Biochemist: The target is a bacterial haloacid dehalogenase: MVDNDDLPSPEDLSLEAATYLQGLAEAVGELRRRCLDMLLKDNPSEAERLLGKMDDIYAILVTMDYPDAITGGLRRLTDVARGIIERTRGDITLSLRQGRLENNLKKLESRLDEHNQS

The starting minibinder is: MSLGELAAMAAVRAILADSEDEFEEAFREFVELAEKAKDPFFREIPERSIRELRARRERWRARRRRQ

Here is the predicted structure of the unmutated complex.
Amino acid sequence: MVDNDDLPSPEDLSLEAATYLQGLAEAVGELRRRCLDMLLKDNPSEAERLLGKMDDIYAILVTMDYPDAITGGLRRLTDVARGIIERTRGDITLSLRQGRLENNLKKLESRLDEHNQS
Amino acid sequence: MSLGELAAMAAVRAILADSEDEFEEAFREFVELAEKAKDPFFREIPERSIRELRARRERWRARRRRQ
Repeated sequence: MVDNDDLPSPEDLSLEAATYLQGLAEAVGELRRRCLDMLLKDNPSEAERLLGKMDDIYAILVTMDYPDAITGGLRRLTDVARGIIERTRGDITLSLRQGRLENNLKKLESRLDEHNQS
Repeated sequence: MSLGELAAMAAVRAILADSEDEFEEAFREFVELAEKAKDPFFREIPERSIRELRARRERWRARRRRQ
């Protein structure tokens, strides 16, 4: 039988639960750092794969539909993680558009070189 | 390192796994850590994570069956 006169406050919730959720949220931030490293190394495909992993972690967090008073701020953690993910998605999108522009400029240079050699 | 920190690391390793063997190792570790939890609230949180990770394991097994 559940002891109903002992409803815990956020401070009384298990440190393990709060630490687990915080660890998941922190991993999203670490993956953003790795995404940016992959973009610096001209590897946007790996950056996209890592963004997918960030989405997977976020999916676990949003399935935890608990009141903030019990979880010590789960909603804030998920909002922060969502912000990190959306910022990272934007950075990757911009990098991909820049890469397409660079490729088109190289194609133009090649056609100009062919014209000048004719 | 707390039980929660270890559980988070195991769950993340399972999500990041690049092979079925890596996934199964991380998943086994996550389940073992979750089973040590005595806090009813913490036990429920890992159980939801276990459902998501099991779904991911089935996607790995489906890929293997297509090979």

Structural biologist: All structures and binding effects here are computed predictions, not experimental measurements.

Biochemist: The first design is E5D. In the binder's first helix, E5 rests against the target's T19. What happens?

Structural biologist: The mutation is predicted to diminish binding sharply, leaving no reliable pose. The charge is unchanged, so aspartate's shorter reach or poorer fit in a helix may be responsible.

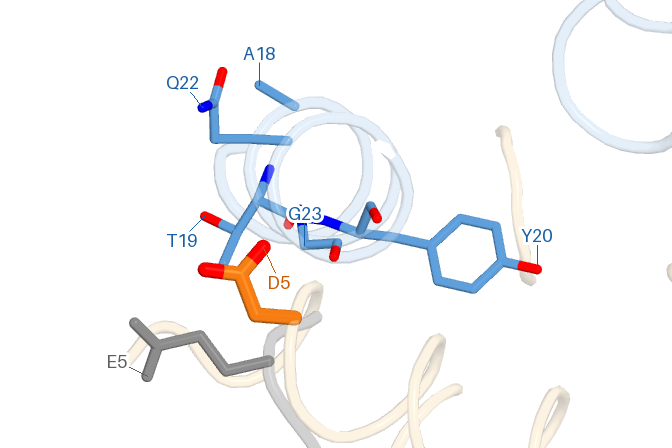
E5D overlaid on the earlier pose near target T19, Y20 and G23, with the old side chain gray, the new one orange and target residues blue. Here and below, any dashes link polar atoms that lie close in one sampled model; only those that persist from model to model count as bonds in the text.

Biochemist: What about I15V/I45A? In helix 1, I15 touches the target's K53 and I57, with a backbone hydrogen bond to K53. I45, in helix 3, meets target M64 and Y66.

Structural biologist: The modelled interaction gets much weaker, and the binder has no convincing placement. Both mutations trim hydrophobic side chains, which probably costs packing, but their effects can't be separated here.

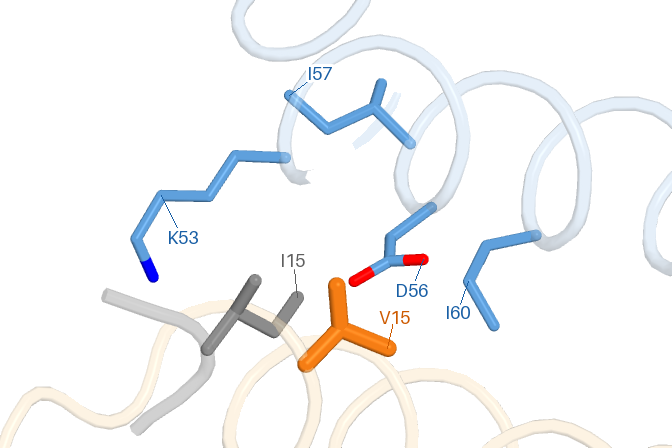
I15V with target K53, D56, I57 and I60.

Biochemist: E44D shortens a helix 3 residue that has no consistent contact with the target.

Structural biologist: That is predicted to boost binding, so it becomes the baseline. D44 only grazes the target's Y66, while binder I15 gains contact with target D56, and binder F41 with target P8. A subtle repositioning may matter more than the aspartate's own contact.

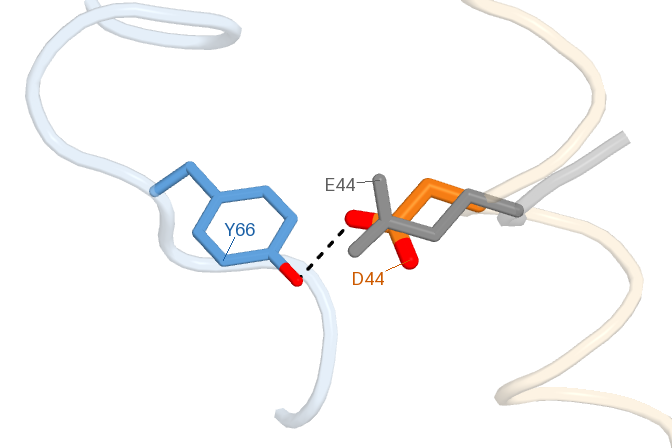
E44D beside target Y66.

Biochemist: With D44 in place, what does F41S do? That helix 3 ring lies against the target's P8 and L13.

Structural biologist: Computed binding goes down. Serine makes no lasting contact, binder D39 loses its hydrogen bond to target S14, and binder E5 leaves target T19. Removing a bulky ring may unsettle this edge of the interface.

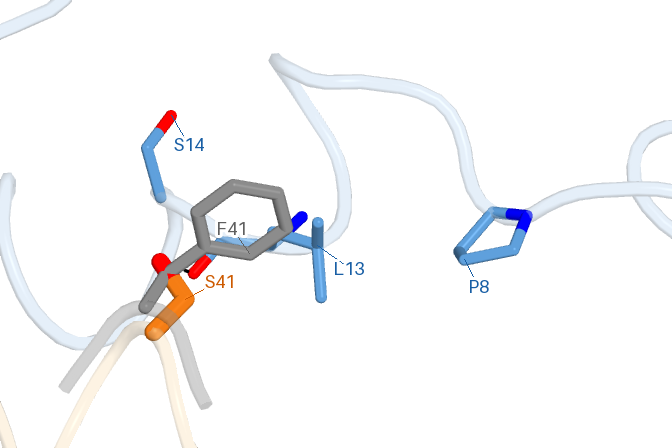
F41S with target P8, L13 and S14.

Biochemist: Next is V12I/F42L. V12, in helix 1, touches the target's A27, and F42, in helix 3, covers target E16, A17 and Y20.

Structural biologist: This is expected to be a weaker binder. I12 adds contact with target L24, but L42 retains only Y20. Leucine may cover that surface less well than a flat ring, though either mutation could be at fault.

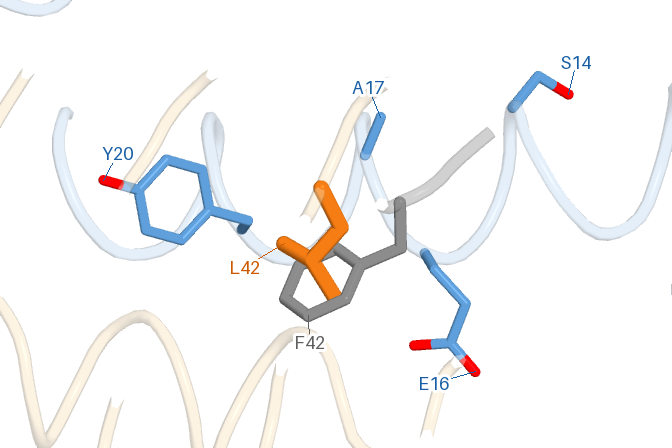
F42L with target E16, A17 and Y20.

Biochemist: And G4P/R48K? G4, early in helix 1, has a backbone hydrogen bond with the target's E16. R48, in helix 3, hydrogen-bonds to the backbone of target T63 and leans on M64 and Y66.

Structural biologist: The pair is predicted to destabilize the complex. P4 touches target E16, T19 and Y20, while K48 keeps only M64. Both hydrogen bonds disappear, as does the one from binder L3's backbone to target E16, so either site could contribute.

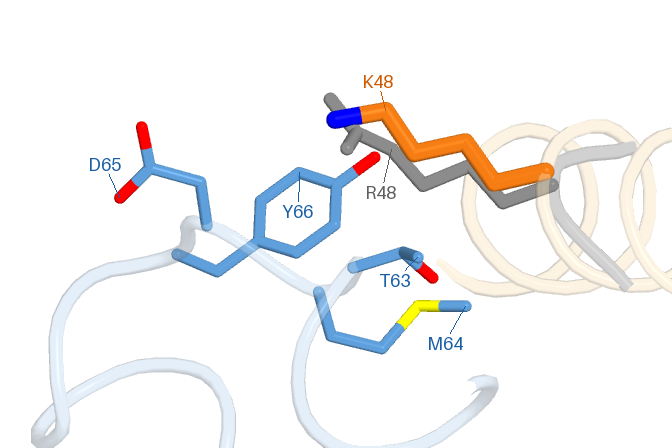
R48K with target T63, M64 and Y66.

Biochemist: S2H/F42A changes S2, which hydrogen-bonds to the target's T19 from the binder's N-terminal loop, and again the ring covering target E16, A17 and Y20.

Structural biologist: The modelled interaction gets weaker. H2 touches T19 without the hydrogen bond, and A42 has no persistent contact. That fits a need for a broad side chain at 42, although neither replacement of F42 comes alone.

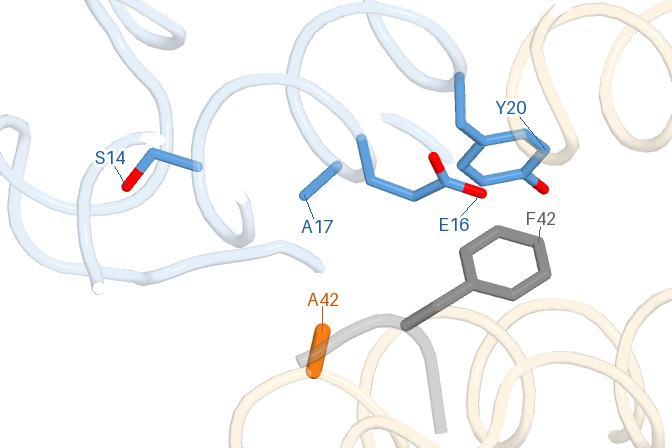
F42A with target E16, A17 and Y20.

Biochemist: How about E5K/F41Y? The binder's E5 sits on target T19, and its F41 on target P8 and L13.

Structural biologist: Computed binding is about the same, so the baseline stays. K5 touches the target's G23 and forms a salt bridge with E26, while Y41 has no regular contact. Gain and loss may cancel, or a ring at 41 may help even without those contacts.

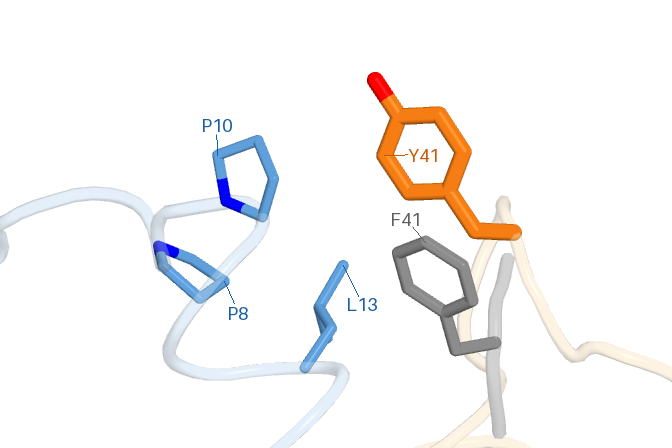
F41Y with target P8, P10 and L13.

Biochemist: Then A8M/R48F. A8, in helix 1, faces the target's Y20 and G23, and R48 holds the target's T63 backbone and touches M64 and Y66.

Structural biologist: The predicted complex is greatly destabilized, with no dependable pose. Methionine may crowd a tight space, and phenylalanine cannot supply arginine's hydrogen bond. Either could be enough.

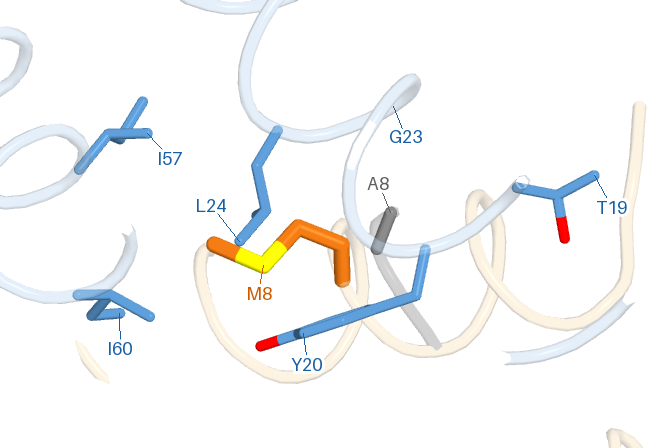
A8M overlaid on the earlier pose near target Y20, G23 and L24.

Biochemist: What does I15V do alone? In this baseline, I15 touches the target's K53, D56, I57 and I60, and its backbone bonds to K53.

Structural biologist: Computed binding falls steeply, and no clear pose emerges. Valine is just one carbon smaller, so this baseline seems to depend on isoleucine's extra reach.

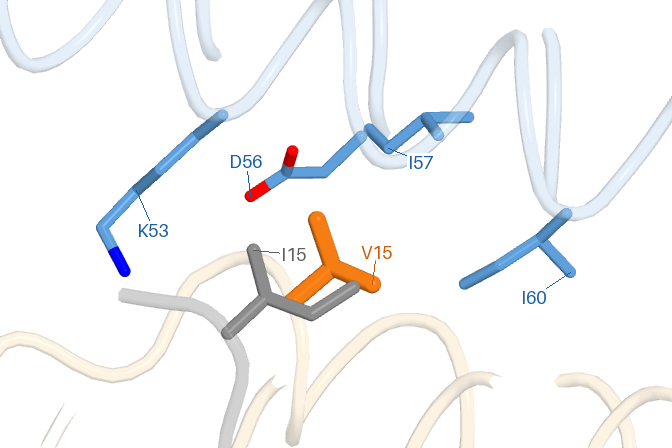
I15V with target K53, D56, I57 and I60.

Biochemist: And R48M, replacing the arginine that bonds to the target's T63 backbone and lies along M64 and Y66?

Structural biologist: It is expected to be a far weaker binder. The pose shifts, M48 makes no sustained contact, and binder A7 leaves target Y20. Methionine is long but a poor hydrogen-bonding partner, which suggests this position needs a polar tip.

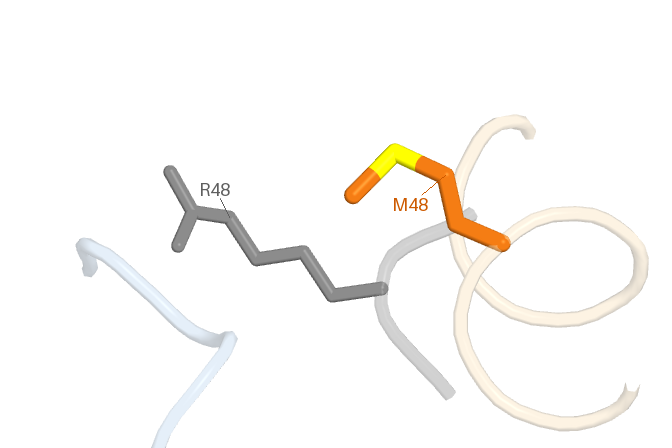
R48M, with the old binder overlaid on the new pose and no target residue near enough to draw.

Biochemist: Now A8M by itself, at the alanine facing the target's Y20 and G23.

Structural biologist: It is predicted to diminish binding severely, without a credible pose. Glycine lets a neighbouring helix come very close, so there is probably little room for methionine opposite G23. This mutation could account for the A8M/R48F result on its own.

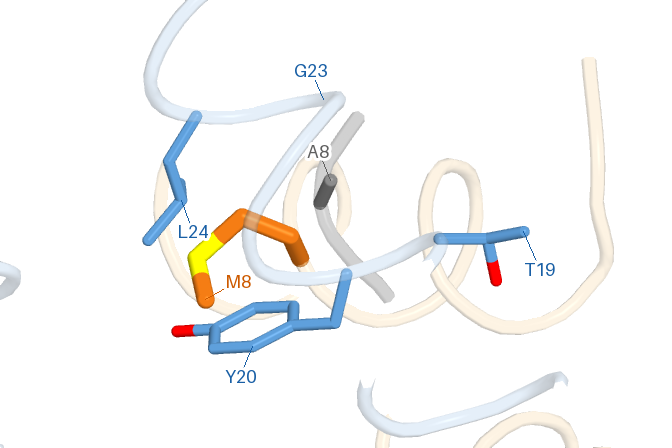
A8M overlaid on the earlier pose near target T19, Y20, G23 and L24.

Biochemist: I15F puts a ring where isoleucine meets the target's K53, D56, I57 and I60. How does that fare?

Structural biologist: The modelled interaction gets far weaker, and the binder's position is uncertain. A rigid ring may not fit among those residues. In this baseline, neither a smaller nor a larger hydrophobic side chain substitutes for isoleucine.

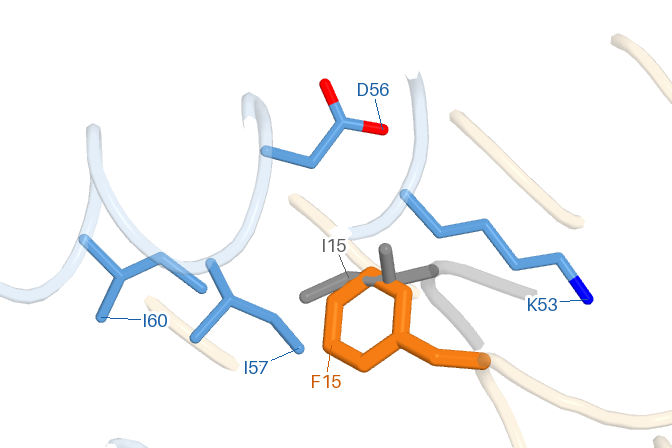
I15F with target K53, D56, I57 and I60.

Biochemist: What about S49Y? S49, in the binder's third helix, hydrogen-bonds to the target's Y20.

Structural biologist: That is predicted to destabilize the complex greatly, with no trustworthy pose. Tyrosine keeps a hydroxyl but carries it much farther out, so it probably loses the bond and crowds the interface.

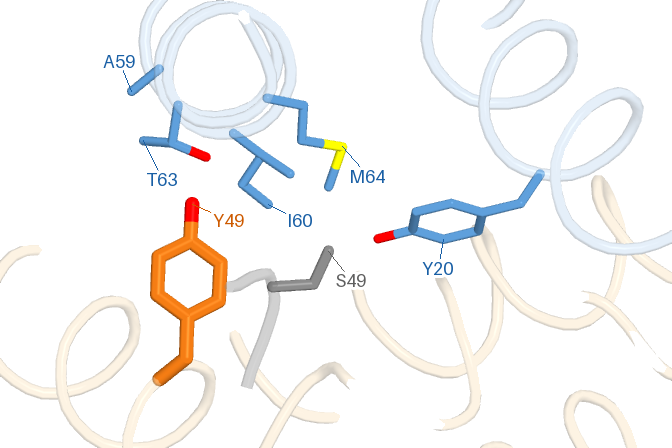
S49Y overlaid on the earlier pose near target Y20, I60, T63 and M64.

Biochemist: Next comes G4P alone, at the glycine whose backbone bonds to the target's E16.

Structural biologist: Computed binding goes down a long way, and the pose moves. P4 touches target T19 and Y20, but the backbone bonds from binder positions 3 and 4 to E16 are gone. Proline has no amide hydrogen to donate, a likely cause. The contacts don't explain why the drop is milder alongside R48K.

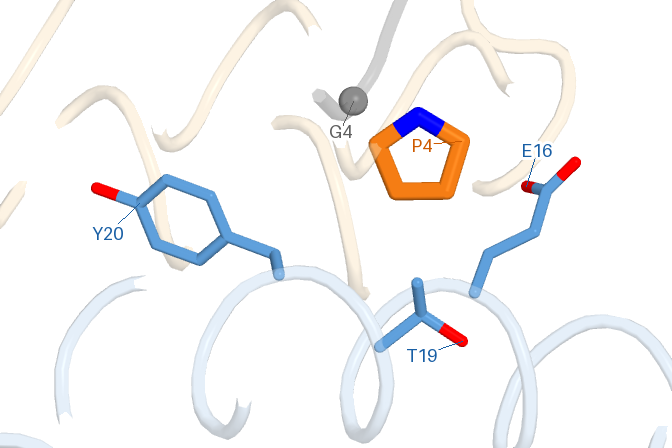
G4P with target E16, T19 and Y20.

Biochemist: And I15V/P46L? I15 has its contacts with the target's K53, D56, I57 and I60, while P46, within helix 3, has no regular target contact.

Structural biologist: This is expected to be a stronger binder, and it becomes the baseline, with D44 retained. V15 keeps K53, including the backbone bond, and I57. L46 now reaches target Y20, and binder I45 gains a backbone hydrogen bond with target Y66.

Since I15V alone is so costly in the predictions, P46L makes the difference. Leucine adds hydrophobic contact, and removing proline probably makes the helix more regular. This doesn't show that valine is preferable to isoleucine.

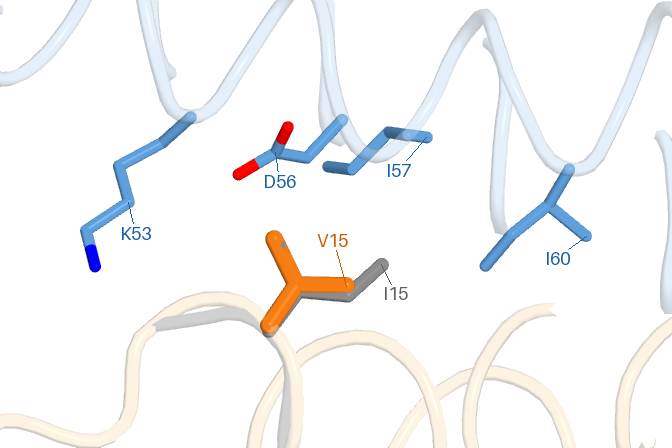
I15V with target K53, D56, I57 and I60.

Biochemist: From there, what does D44E/R48H do? D44 now touches and hydrogen-bonds to the target's Y66. R48 bonds to Y66 and the T63 backbone, and also lies against M64.

Structural biologist: The modelled interaction is essentially unchanged, and the baseline stands. E44 keeps the Y66 contacts, while H48 hydrogen-bonds to target T63 and the M64 backbone. Histidine appears able to take over arginine's polar role, at least in this pairing.

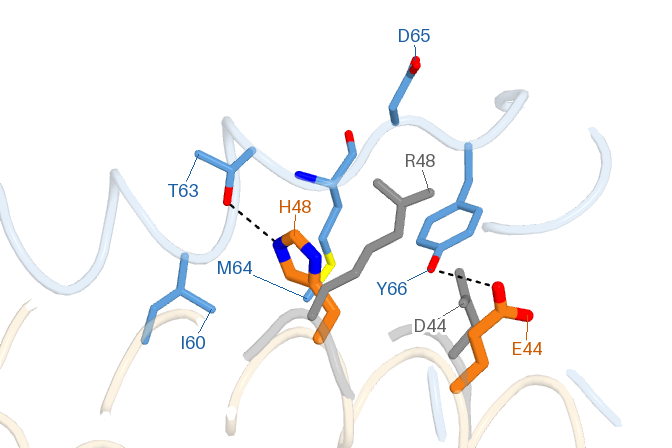
R48H and D44E with target T63, M64 and Y66.

Biochemist: What about D39E/E52I? D39, in the loop before helix 3, touches the target's L13. E52, in that helix, meets target A59 and I60.

Structural biologist: Computed binding holds roughly level, so neither mutation is kept. E39 touches target S14 instead, and I52 meets target I60 and T63. These look like exchanges of comparable contacts, with no evident need for a charge at 52.

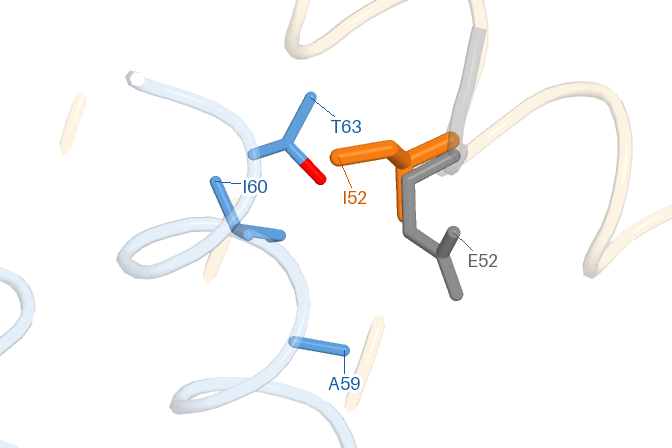
E52I with target A59, I60 and T63.

Biochemist: And I45Y/L46W? I45 touches the target's Y20, L21, M64 and Y66, with a backbone bond to Y66. L46 rests on Y20.

Structural biologist: The pair is predicted to diminish binding. Y45 reaches target A17 and T71 but gives up Y20 and the backbone bond, while W46 still touches Y20. Binder R48 also loses its bond to Y66. Adjacent large rings may distort the fit, though neither can be singled out.

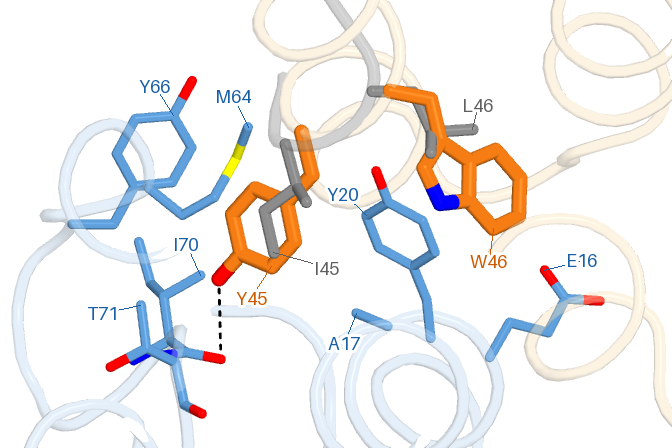
I45Y and L46W with target A17, Y20, M64, Y66 and T71.

Biochemist: Which design comes out best overall?

Structural biologist: The one carrying I15V/E44D/P46L. It is expected to be a much stronger binder than the start, and its interface is predicted with confidence: MSLGELAAMAAVRAVLADSEDEFEEAFREFVELAEKAKDPFFRDILERSIRELRARRERWRARRRRQ

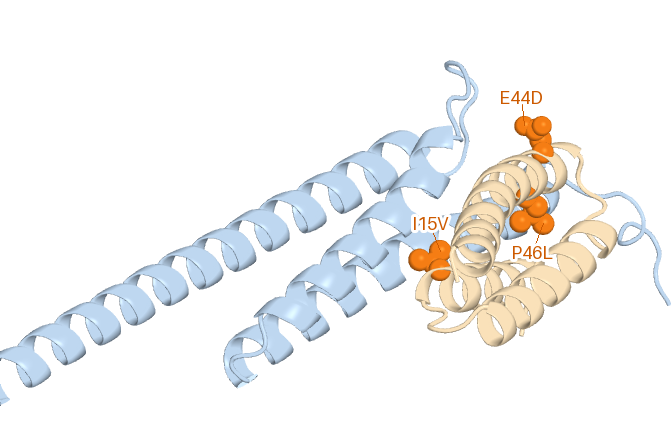
The whole final complex, with the target pale blue, the binder pale orange and side chains that differ from the start as orange spheres.

Biochemist: So what does this target want from a binder?

Structural biologist: The predictions favor hydrophobic cover around the target's Y20, from binder F30, F42, I45 and L46, with I45 also reaching target M64 and Y66. They favor small residues where the fit looks tight: binder A8 opposite target G23, and S49 bonding to Y20. Binder position 15 suits a branched aliphatic side chain against target K53 and I57, with valine tolerated only alongside L46.

Among polar contacts, they favor free backbone amides at binder positions 3 and 4 for target E16, an acid at 44 beside target Y66, and arginine or possibly histidine at 48 near target T63. Binder positions 39 and 52 look more forgiving.

They argue against proline at binder positions 4 and 46, aspartate at 5, bulk at 8 or 49, a ring at 15, serine at 41 and a nonpolar residue at 48. With less certainty, they also discourage shrinking F42 or putting large rings at both 45 and 46.